The target is the Arm DNA-binding domain-containing protein from Bacteroides ovatus.

Target sequence: MRQTFSLLFFLKKRQNHMEGLHPIMVRITINGESTEVSTGQKSLIANWNIRLHQCVGSSAKQTNLFLKSIRFRLNQIYYQQTLYGQMTTSKKVRDTFTGADKKCIIYYRYLNCIMRV

Starting nanobody, numbered sequentially along the chain: QVQLVESGGGLVQAGGSLRLSCAASGSIGRILYMGWYRQAPGKQRELVAVIDSGGNTIYADSVEGRSTISSDNAKNTVYLQLSSLKPEDTAVYYCNALIVDEGPIDRLDLYWGQGTQVTVSS

Predicted complex (target, then binder):
């Protein structure tokens, strides 16, 4: 039996606003069920590479590093939620990312989320 | 694809010992952890032990002091040594592995084995 967990970063495009900064979102998919959450980052459409799922251009490095930190944190949450043999969902991963684990989300010290125990 | 094969289950007398093995094969990416879990009839599957890629271990309270999990990373194999076995340890024992499929979009895949029966007689 195989269970899958994947993350997809994308721009949330607004139909009537093709210019300016657009929110970067992450779609969390577990066994075909998805939920989406804001990364708190933004990008111009011209600076976003759809195939690479990241920013491009001269100022992209810091934004992409932040997206990588979010990927790391979401992977850690999935890791922790599966360790005890229980099923998890994209909503449970999202809720931990946005709610019950806010201390970890805020503390991006040293480029990594450091858990306070 | 990855396949997990458990072995080493069987019938053992109370107070005895057993060594379970779980070998991962196939297109194996980076393993984040491998673990052993058990399910007795009518009960939920529960953790027994987990070992991560750095060698850190977690044990369930019910087996702490009577079990040892170890890995042979060259063989992608995890072992569970159970000692001082009790009838309450009777269950199907399952192996799992959490594996990274690295690429432009990372994916984590959680694989489960078919299970091996452990029966502890009094």

All structures and binding changes described here are a computational model's predictions, not experimental observations.

## Position 58

The first variant had lysine in place of Ile58, a binder CDR2 residue that rested against the target's Leu83. The mutation was predicted to strengthen binding, and this variant became the parent. Lys58 packed against the target's Tyr84 and hydrogen-bonded to it, probably because its long chain and polar tip suit both parts of a tyrosine.

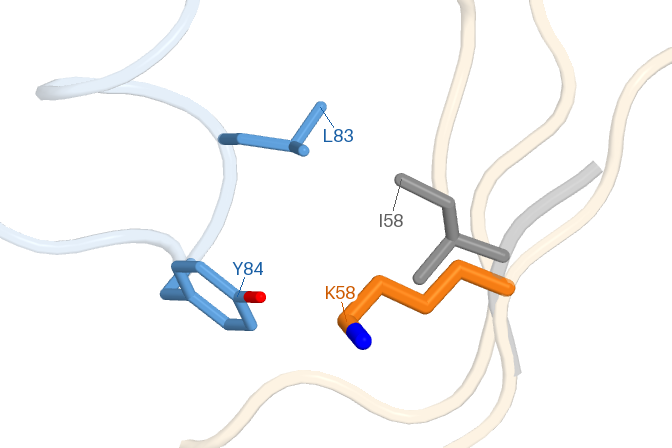
Lysine (orange) in place of Ile58 (gray), with the target's Leu83 and Tyr84 (blue). Only one of the repeated predictions is pictured each time, with dashes for its possible hydrogen bonds; the discussion ignores those that don't recur across predictions.

## Position 106

In CDR3, phenylalanine went in place of Asp106, which only grazed the target's Ser6, Leu7 and Arg71. The predicted grip loosened sharply. The ring lay against the target's Asn75 and Val117, while the binder's Lys58 lost its hydrogen bond, hinting at a shift across the interface.

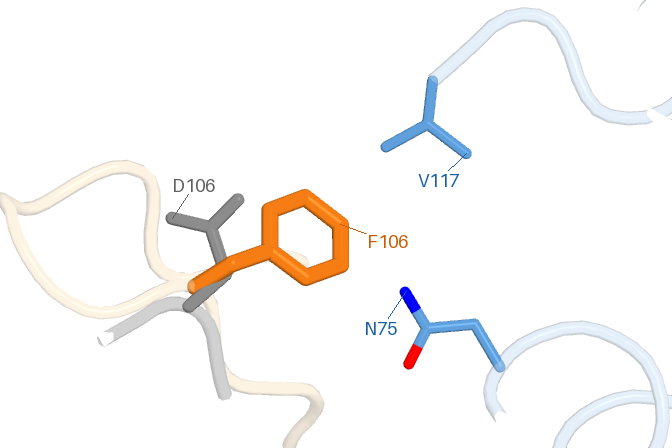
Phenylalanine in place of Asp106, with the target's Asn75 and Val117.

## Positions 30 and 106

This variant paired phenylalanine in place of Asp106 with isoleucine in place of Arg30, a CDR1 residue without lasting target contact. The computed effect on binding was strongly unfavorable. No reliable bound structure emerged, so Ile30 evidently did not rescue Phe106.

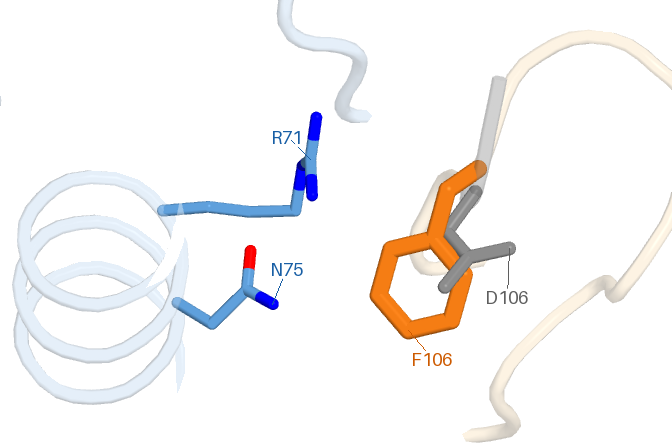
Phenylalanine in place of Asp106, with the target's Arg71 and Asn75.

## Positions 33, 50, 107 and 109

The binder received serine in place of Tyr33, leucine in place of Val50, alanine in place of Arg107 and leucine in place of Asp109. Tyr33 had packed against the target's helix at Tyr79 and Leu83 and hydrogen-bonded to Thr82. Val50 touched the target's Leu83, Arg107 its Ser6, and Asp109 brushed its N-terminal strand.

The predicted interaction was greatly weakened, and the pose became uncertain. Shrinking the well-connected Tyr33 was a plausible cause, though not an isolated one.

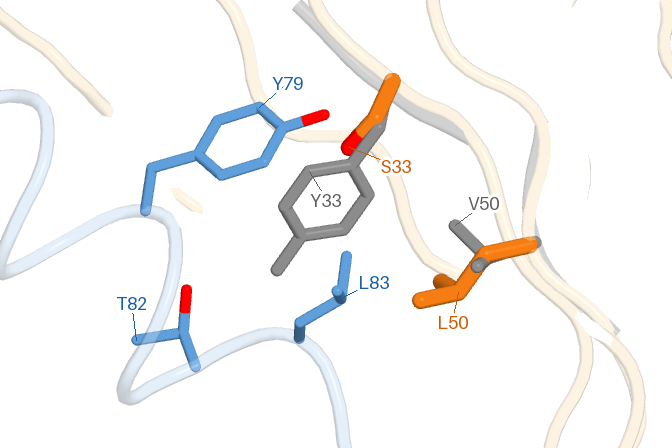
Serine in place of Tyr33 and leucine in place of Val50, laid onto the parent's pose by the target's Tyr79, Thr82 and Leu83.

## Positions 33, 52, 98 and 109

Next came alanine in place of Tyr33, arginine in place of Asp52, tyrosine in place of Leu98 and asparagine in place of Asp109. Asp52 had skimmed the target's Tyr79, and Leu98 in CDR3 had leaned on its Tyr78 and Tyr79.

The set was predicted to weaken binding. Ala33 and Arg52 hardly reached the target's Tyr79, but Tyr98 took over hydrogen bonding to its Thr82, and Asn109 bonded to its Arg2. These gains apparently could not repay the lost packing, including that of the binder's Leu32 and Leu110.

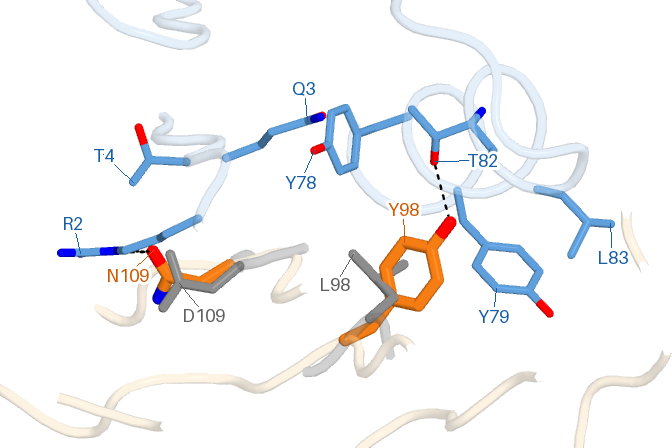
Tyrosine in place of Leu98 and asparagine in place of Asp109, with the target's Arg2, Tyr78, Tyr79 and Thr82.

## Positions 108 and 111

This variant carried phenylalanine in place of Leu108 and glycine in place of Tyr111. Leu108 had paired backbones with the target's Phe5 and touched its Phe5, Asn75 and Tyr78, while Tyr111 lay against its Arg2.

The modelled grip loosened greatly. Phe108 missed the target's Tyr78, Gly111 made almost no contact, and the binder's Trp112 lost its backbone bond to the target's Met1. Flexible glycine may have frayed the pairing between the two chains.

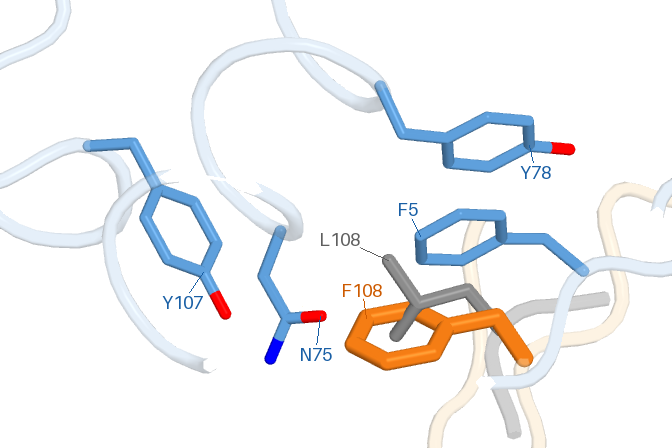
Phenylalanine in place of Leu108, with the target's Phe5, Asn75, Tyr78 and Tyr107.

## Positions 30, 33, 100 and 106

Here the binder had isoleucine in place of Arg30, arginine in place of Tyr33, lysine in place of Val100 and phenylalanine in place of Asp106. Of the old residues, only Tyr33 engaged the target firmly, along its helix.

The predicted effect was favorable, making this the new parent. Arg33 kept the tyrosine's contacts and added a hydrogen bond to the backbone of the target's Tyr79. Phe106 now paired backbones with the target's Leu7 and packed against its Arg71, while Ile30 and Lys100 made no lasting contact. Since Ile30 and Phe106 together had fared badly, the difference lay with Arg33, Lys100 or both, and the contacts pointed to Arg33.

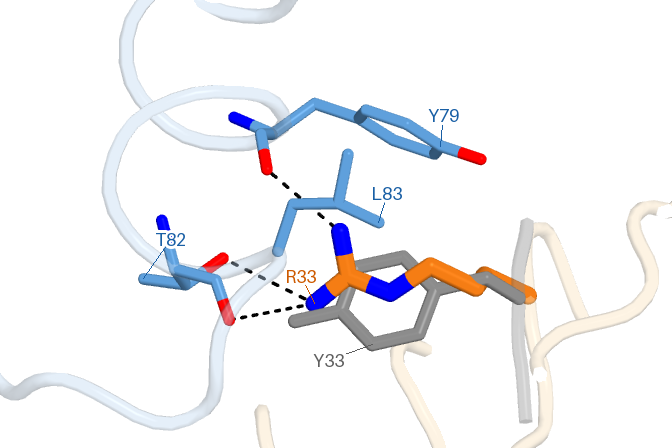
Arginine in place of Tyr33, with the target's Tyr79, Thr82 and Leu83.

## Positions 32, 33, 98 and 109

The mutations were glutamine in place of Leu32, tyrosine in place of Arg33, phenylalanine in place of Leu98 and tyrosine in place of Asp109. The first three old residues bordered the target's Tyr79, and Asp109 formed a salt bridge with its Arg2 in this parent.

The computed interaction was weakened. Gln32 bonded to the target's Asn75, Phe98 reached its Thr82, and Tyr109 lay against its Arg2 and Thr4. Tyr33 touched only the target's Tyr79, so the missing hydrogen bonds to the helix were a likely cost.

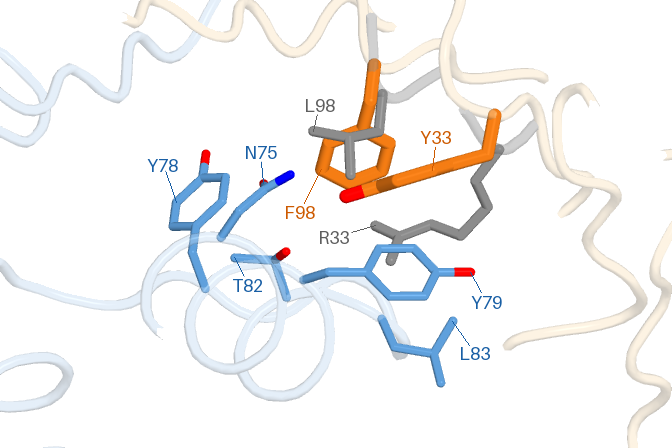
Tyrosine in place of Arg33 and phenylalanine in place of Leu98, with the target's Tyr78, Tyr79, Thr82 and Leu83.

## Positions 33, 106, 108 and 110

This variant had leucine in place of Arg33, tryptophan in place of Phe106, methionine in place of Leu108 and phenylalanine in place of Leu110. The three CDR3 residues had paired backbones with the target's Leu7, Phe5 and Gln3, respectively.

The changes were predicted to weaken binding severely, and left no dependable pose. Leucine's side chain cannot make Arg33's hydrogen bonds, and the larger rings may have crowded the interface.

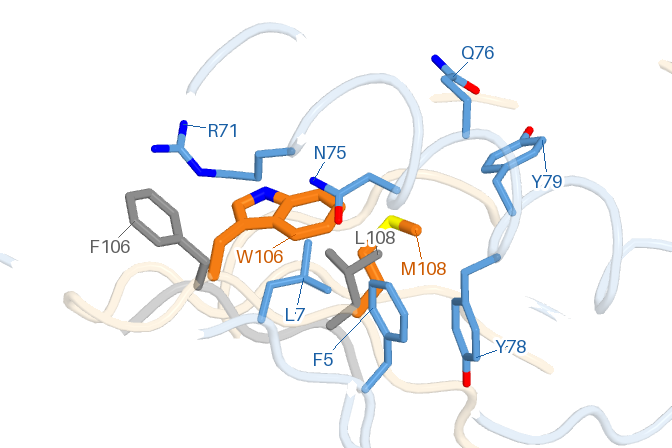
Tryptophan in place of Phe106 and methionine in place of Leu108, laid onto the parent's pose by the target's Phe5, Leu7, Arg71 and Tyr78.

## Position 110

Valine went in place of Leu110, whose side chain rested on the target's Thr82. The predicted grip loosened. Val110 kept the backbone bond to the target's Gln3 but touched Tyr78 instead of Thr82, suggesting that leucine's extra reach mattered.

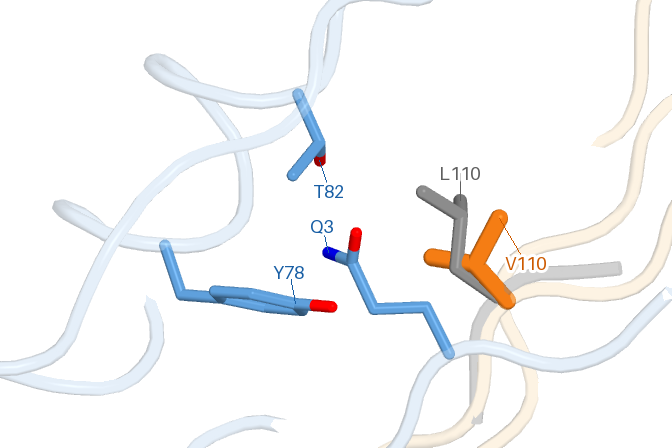
Valine in place of Leu110, with the target's Gln3, Tyr78 and Thr82.

## Positions 33, 52, 98 and 106

The binder took tyrosine in place of Arg33, asparagine in place of Asp52, aspartate in place of Leu98 and isoleucine in place of Phe106. The first three old residues faced the target's Tyr79, and Phe106 its Arg71.

The modelled effect on binding was very unfavorable, with no trustworthy pose. Besides the loss of Arg33, burying a charge at position 98 against the target's two tyrosines could have been costly.

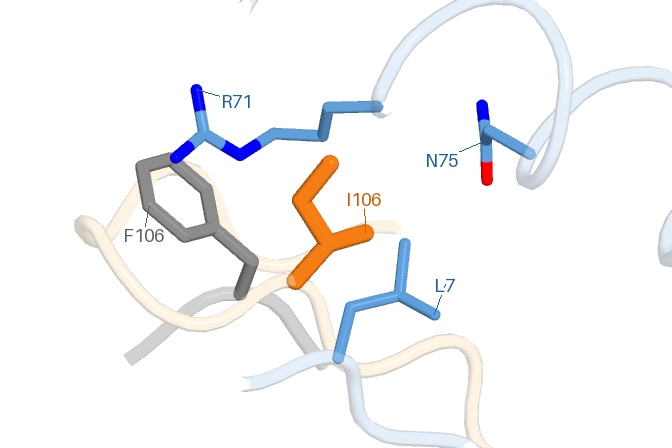
Isoleucine in place of Phe106, with the target's Leu7, Arg71 and Asn75.

## Serine at 33

The sole mutation was serine in place of Arg33, which had spanned the target's Tyr79, Thr82 and Leu83. The predicted interaction was drastically weakened, and the binder found no convincing position. Serine can hydrogen-bond but was probably too short to do so here.

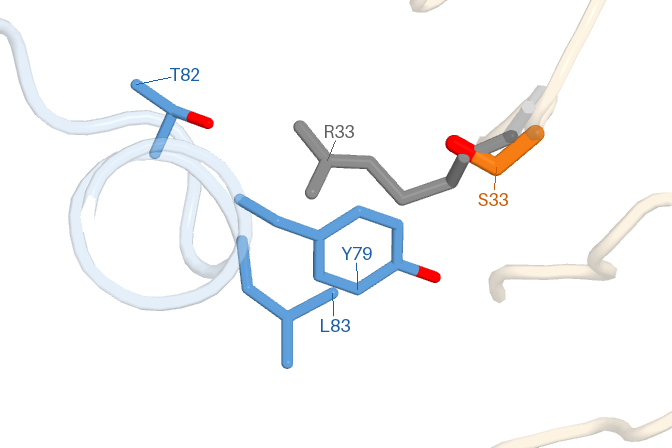
Serine in place of Arg33, laid onto the parent's pose by the target's Tyr79, Thr82 and Leu83.

## Positions 32, 33, 108 and 110

This variant combined proline in place of Leu32, tyrosine in place of Arg33, glutamate in place of Leu108 and phenylalanine in place of Leu110. Leu32 had only brushed the target's helix, whereas the other three sat firmly against it.

Binding was predicted to weaken greatly. With no reliable structure, the cause stayed open, although proline might have distorted CDR1 just as Arg33's bonds were removed.

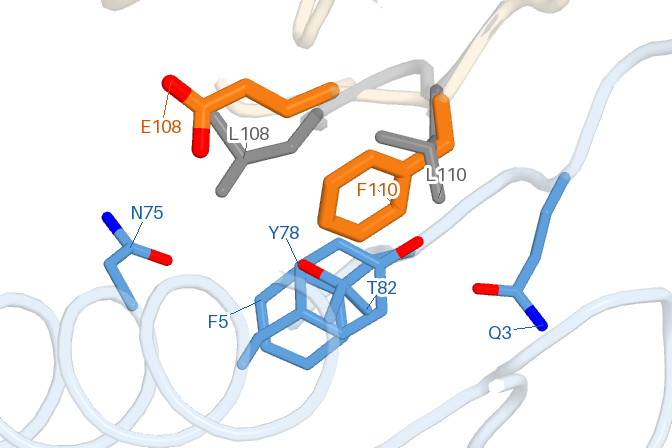
Glutamate in place of Leu108 and phenylalanine in place of Leu110, laid onto the parent's pose by the target's Gln3, Phe5, Tyr78 and Thr82.

## Positions 106 and 107

The binder had aspartate in place of Phe106 and asparagine in place of Arg107, which touched the target's Ser6 and sat near the like charge of its Arg2.

The predicted grip was about the same, and the parent stayed. Asp106 touched the target's Arg71 without the backbone bond to Leu7, while Asn107 hydrogen-bonded to its Ser6. Relief of the repulsion may have offset the loss, or Phe106 may have contributed little.

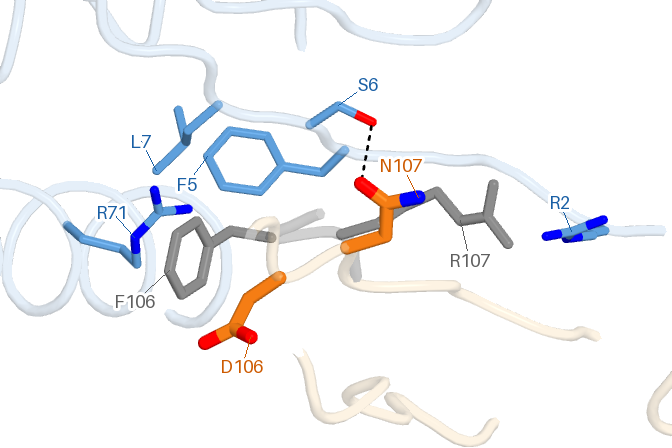
Aspartate in place of Phe106 and asparagine in place of Arg107, with the target's Arg2, Ser6, Leu7 and Arg71.

## Positions 32, 33, 108 and 111

Next were tyrosine in place of Leu32, serine in place of Arg33, valine in place of Leu108 and glutamine in place of Tyr111. The old residues ranged from the target's Tyr79 to its Phe5 and Arg2.

The computed effect was heavily unfavorable, and the pose was unresolved. Ser33 alone had done as much, so little could be learned about the others.

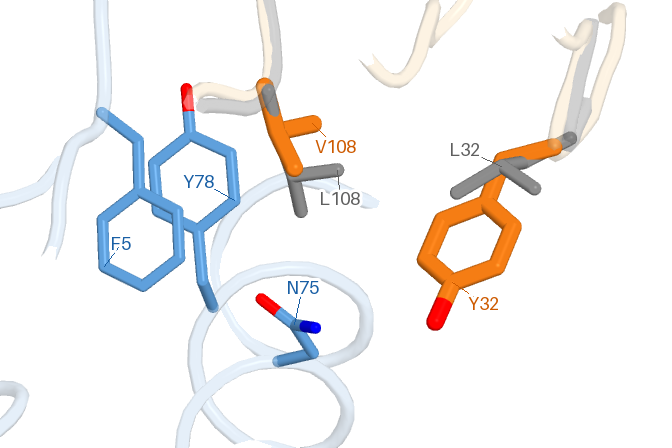
Valine in place of Leu108 and tyrosine in place of Leu32, with the target's Phe5, Asn75 and Tyr78.

## Valine at 33

Valine went in place of Arg33, the binder's link to the backbone of the target's helix. The predicted interaction was much weakened, with no credible pose. A short, nonpolar side chain presumably offered neither the reach nor the hydrogen bonds.

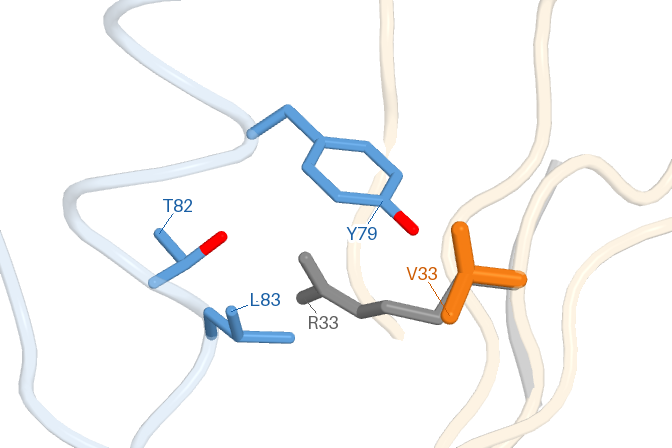
Valine in place of Arg33, laid onto the parent's pose by the target's Tyr79, Thr82 and Leu83.

## Positions 106 and 111

This variant had histidine in place of Phe106 and tryptophan in place of Tyr111, which had contacted the target's Arg71 and Arg2, respectively. The pair was predicted to leave binding roughly unchanged and was not kept. Both new rings preserved those contacts, probably explaining the tolerance. His106 also bonded to the target's Asn75, while the binder's Arg107 came away from Ser6.

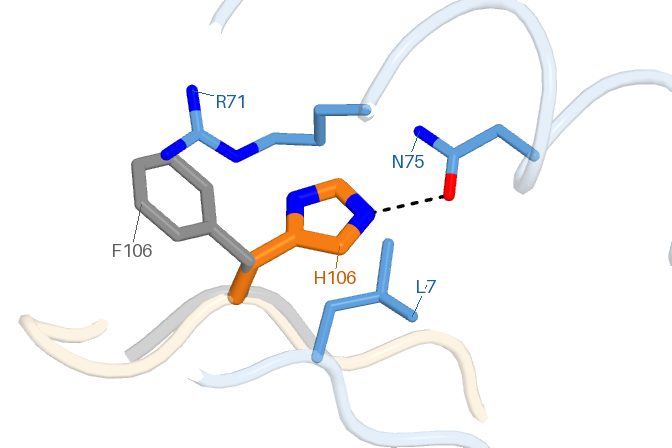
Histidine in place of Phe106, with the target's Leu7, Arg71 and Asn75.

## Glutamine at 33

Glutamine went in place of Arg33, which had bonded to the target's Tyr79 and Thr82. The modelled grip loosened dramatically, leaving the pose in doubt. Although polar and fairly long, glutamine lacks arginine's reach and charged, multi-donor tip, which this site apparently preferred.

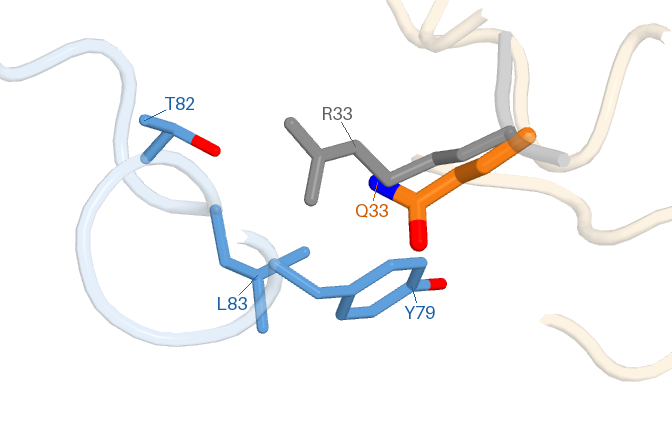
Glutamine in place of Arg33, laid onto the parent's pose by the target's Tyr79, Thr82 and Leu83.

## Positions 108 and 109

The binder received arginine in place of Leu108, which packed against the target's Phe5 and Tyr78, and tyrosine in place of Asp109, the salt-bridge partner of its Arg2.

The predicted effect was favorable, and both mutations were kept. Arg108 gave up the target's Tyr78 but held on to Phe5 and hydrogen-bonded to Asn75. Tyr109 packed against the target's Arg2 and Thr4, and the binder's Arg107 no longer sat close to Arg2. Together these changes apparently outweighed the lost salt bridge, though neither mutation was tried alone.

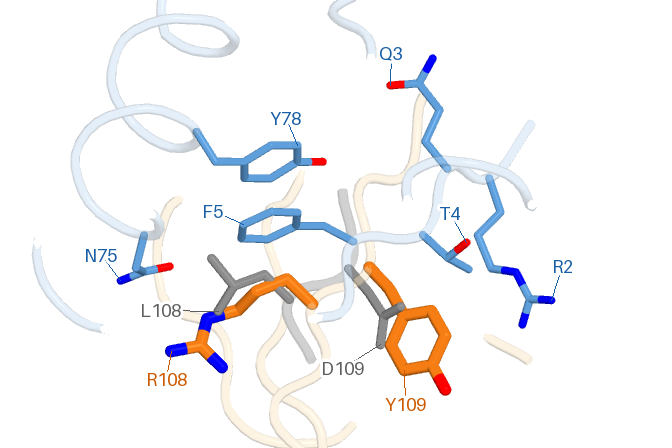
Arginine in place of Leu108 and tyrosine in place of Asp109, with the target's Arg2, Thr4, Phe5 and Asn75.

## What the target wants

That variant was the best overall, with a confidently modelled interface and far better predicted binding than the start. It carried Ile30, Arg33, Lys58, Lys100, Phe106, Arg108 and Tyr109.

Final sequence: QVQLVESGGGLVQAGGSLRLSCAASGSIGIILRMGWYRQAPGKQRELVAVIDSGGNTKYADSVEGRSTISSDNAKNTVYLQLSSLKPEDTAVYYCNALIKDEGPIFRRYLYWGQGTQVTVSS

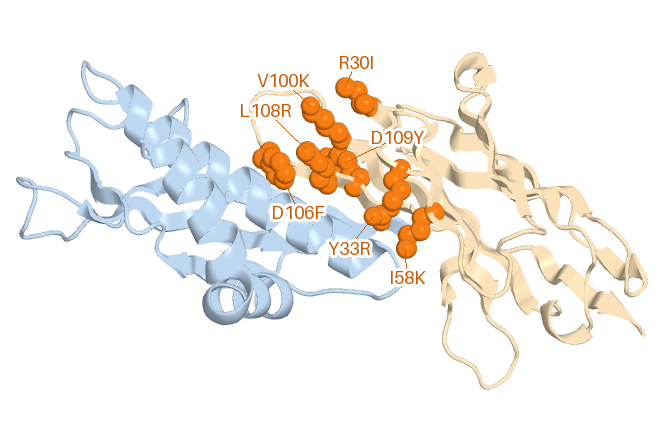
The final complex, with the target pale blue, the binder pale orange and side chains that differ from the start as orange spheres.

The predictions favored a binder that held two surfaces. At the target's helix, they favored arginine at binder position 33, long enough to pack against Tyr79 and Leu83 while bonding to the backbone and Thr82. The binder's Tyr37, Leu47, Val50 and Lys58 surrounded the target's Leu83 and Tyr84, with lysine preferred over isoleucine at 58, and its Leu98 covered Tyr79.

Along the target's N-terminal strand, they favored backbone pairing from binder positions 106, 108, 110 and 112 to Leu7, Phe5, Gln3 and Met1. The best combination had a long hydrogen-bond donor at 108, leucine at 110, and aromatic rings at 109 and 111 against the target's Arg2. Position 106 accepted several side chains in the Arg33 background.

The predictions argued most clearly against serine, valine or glutamine at 33, valine at 110, and adding Phe106 alone to a Tyr33 binder. Aspartate at 98 and glycine at 111 also looked risky, though each appeared only alongside other mutations.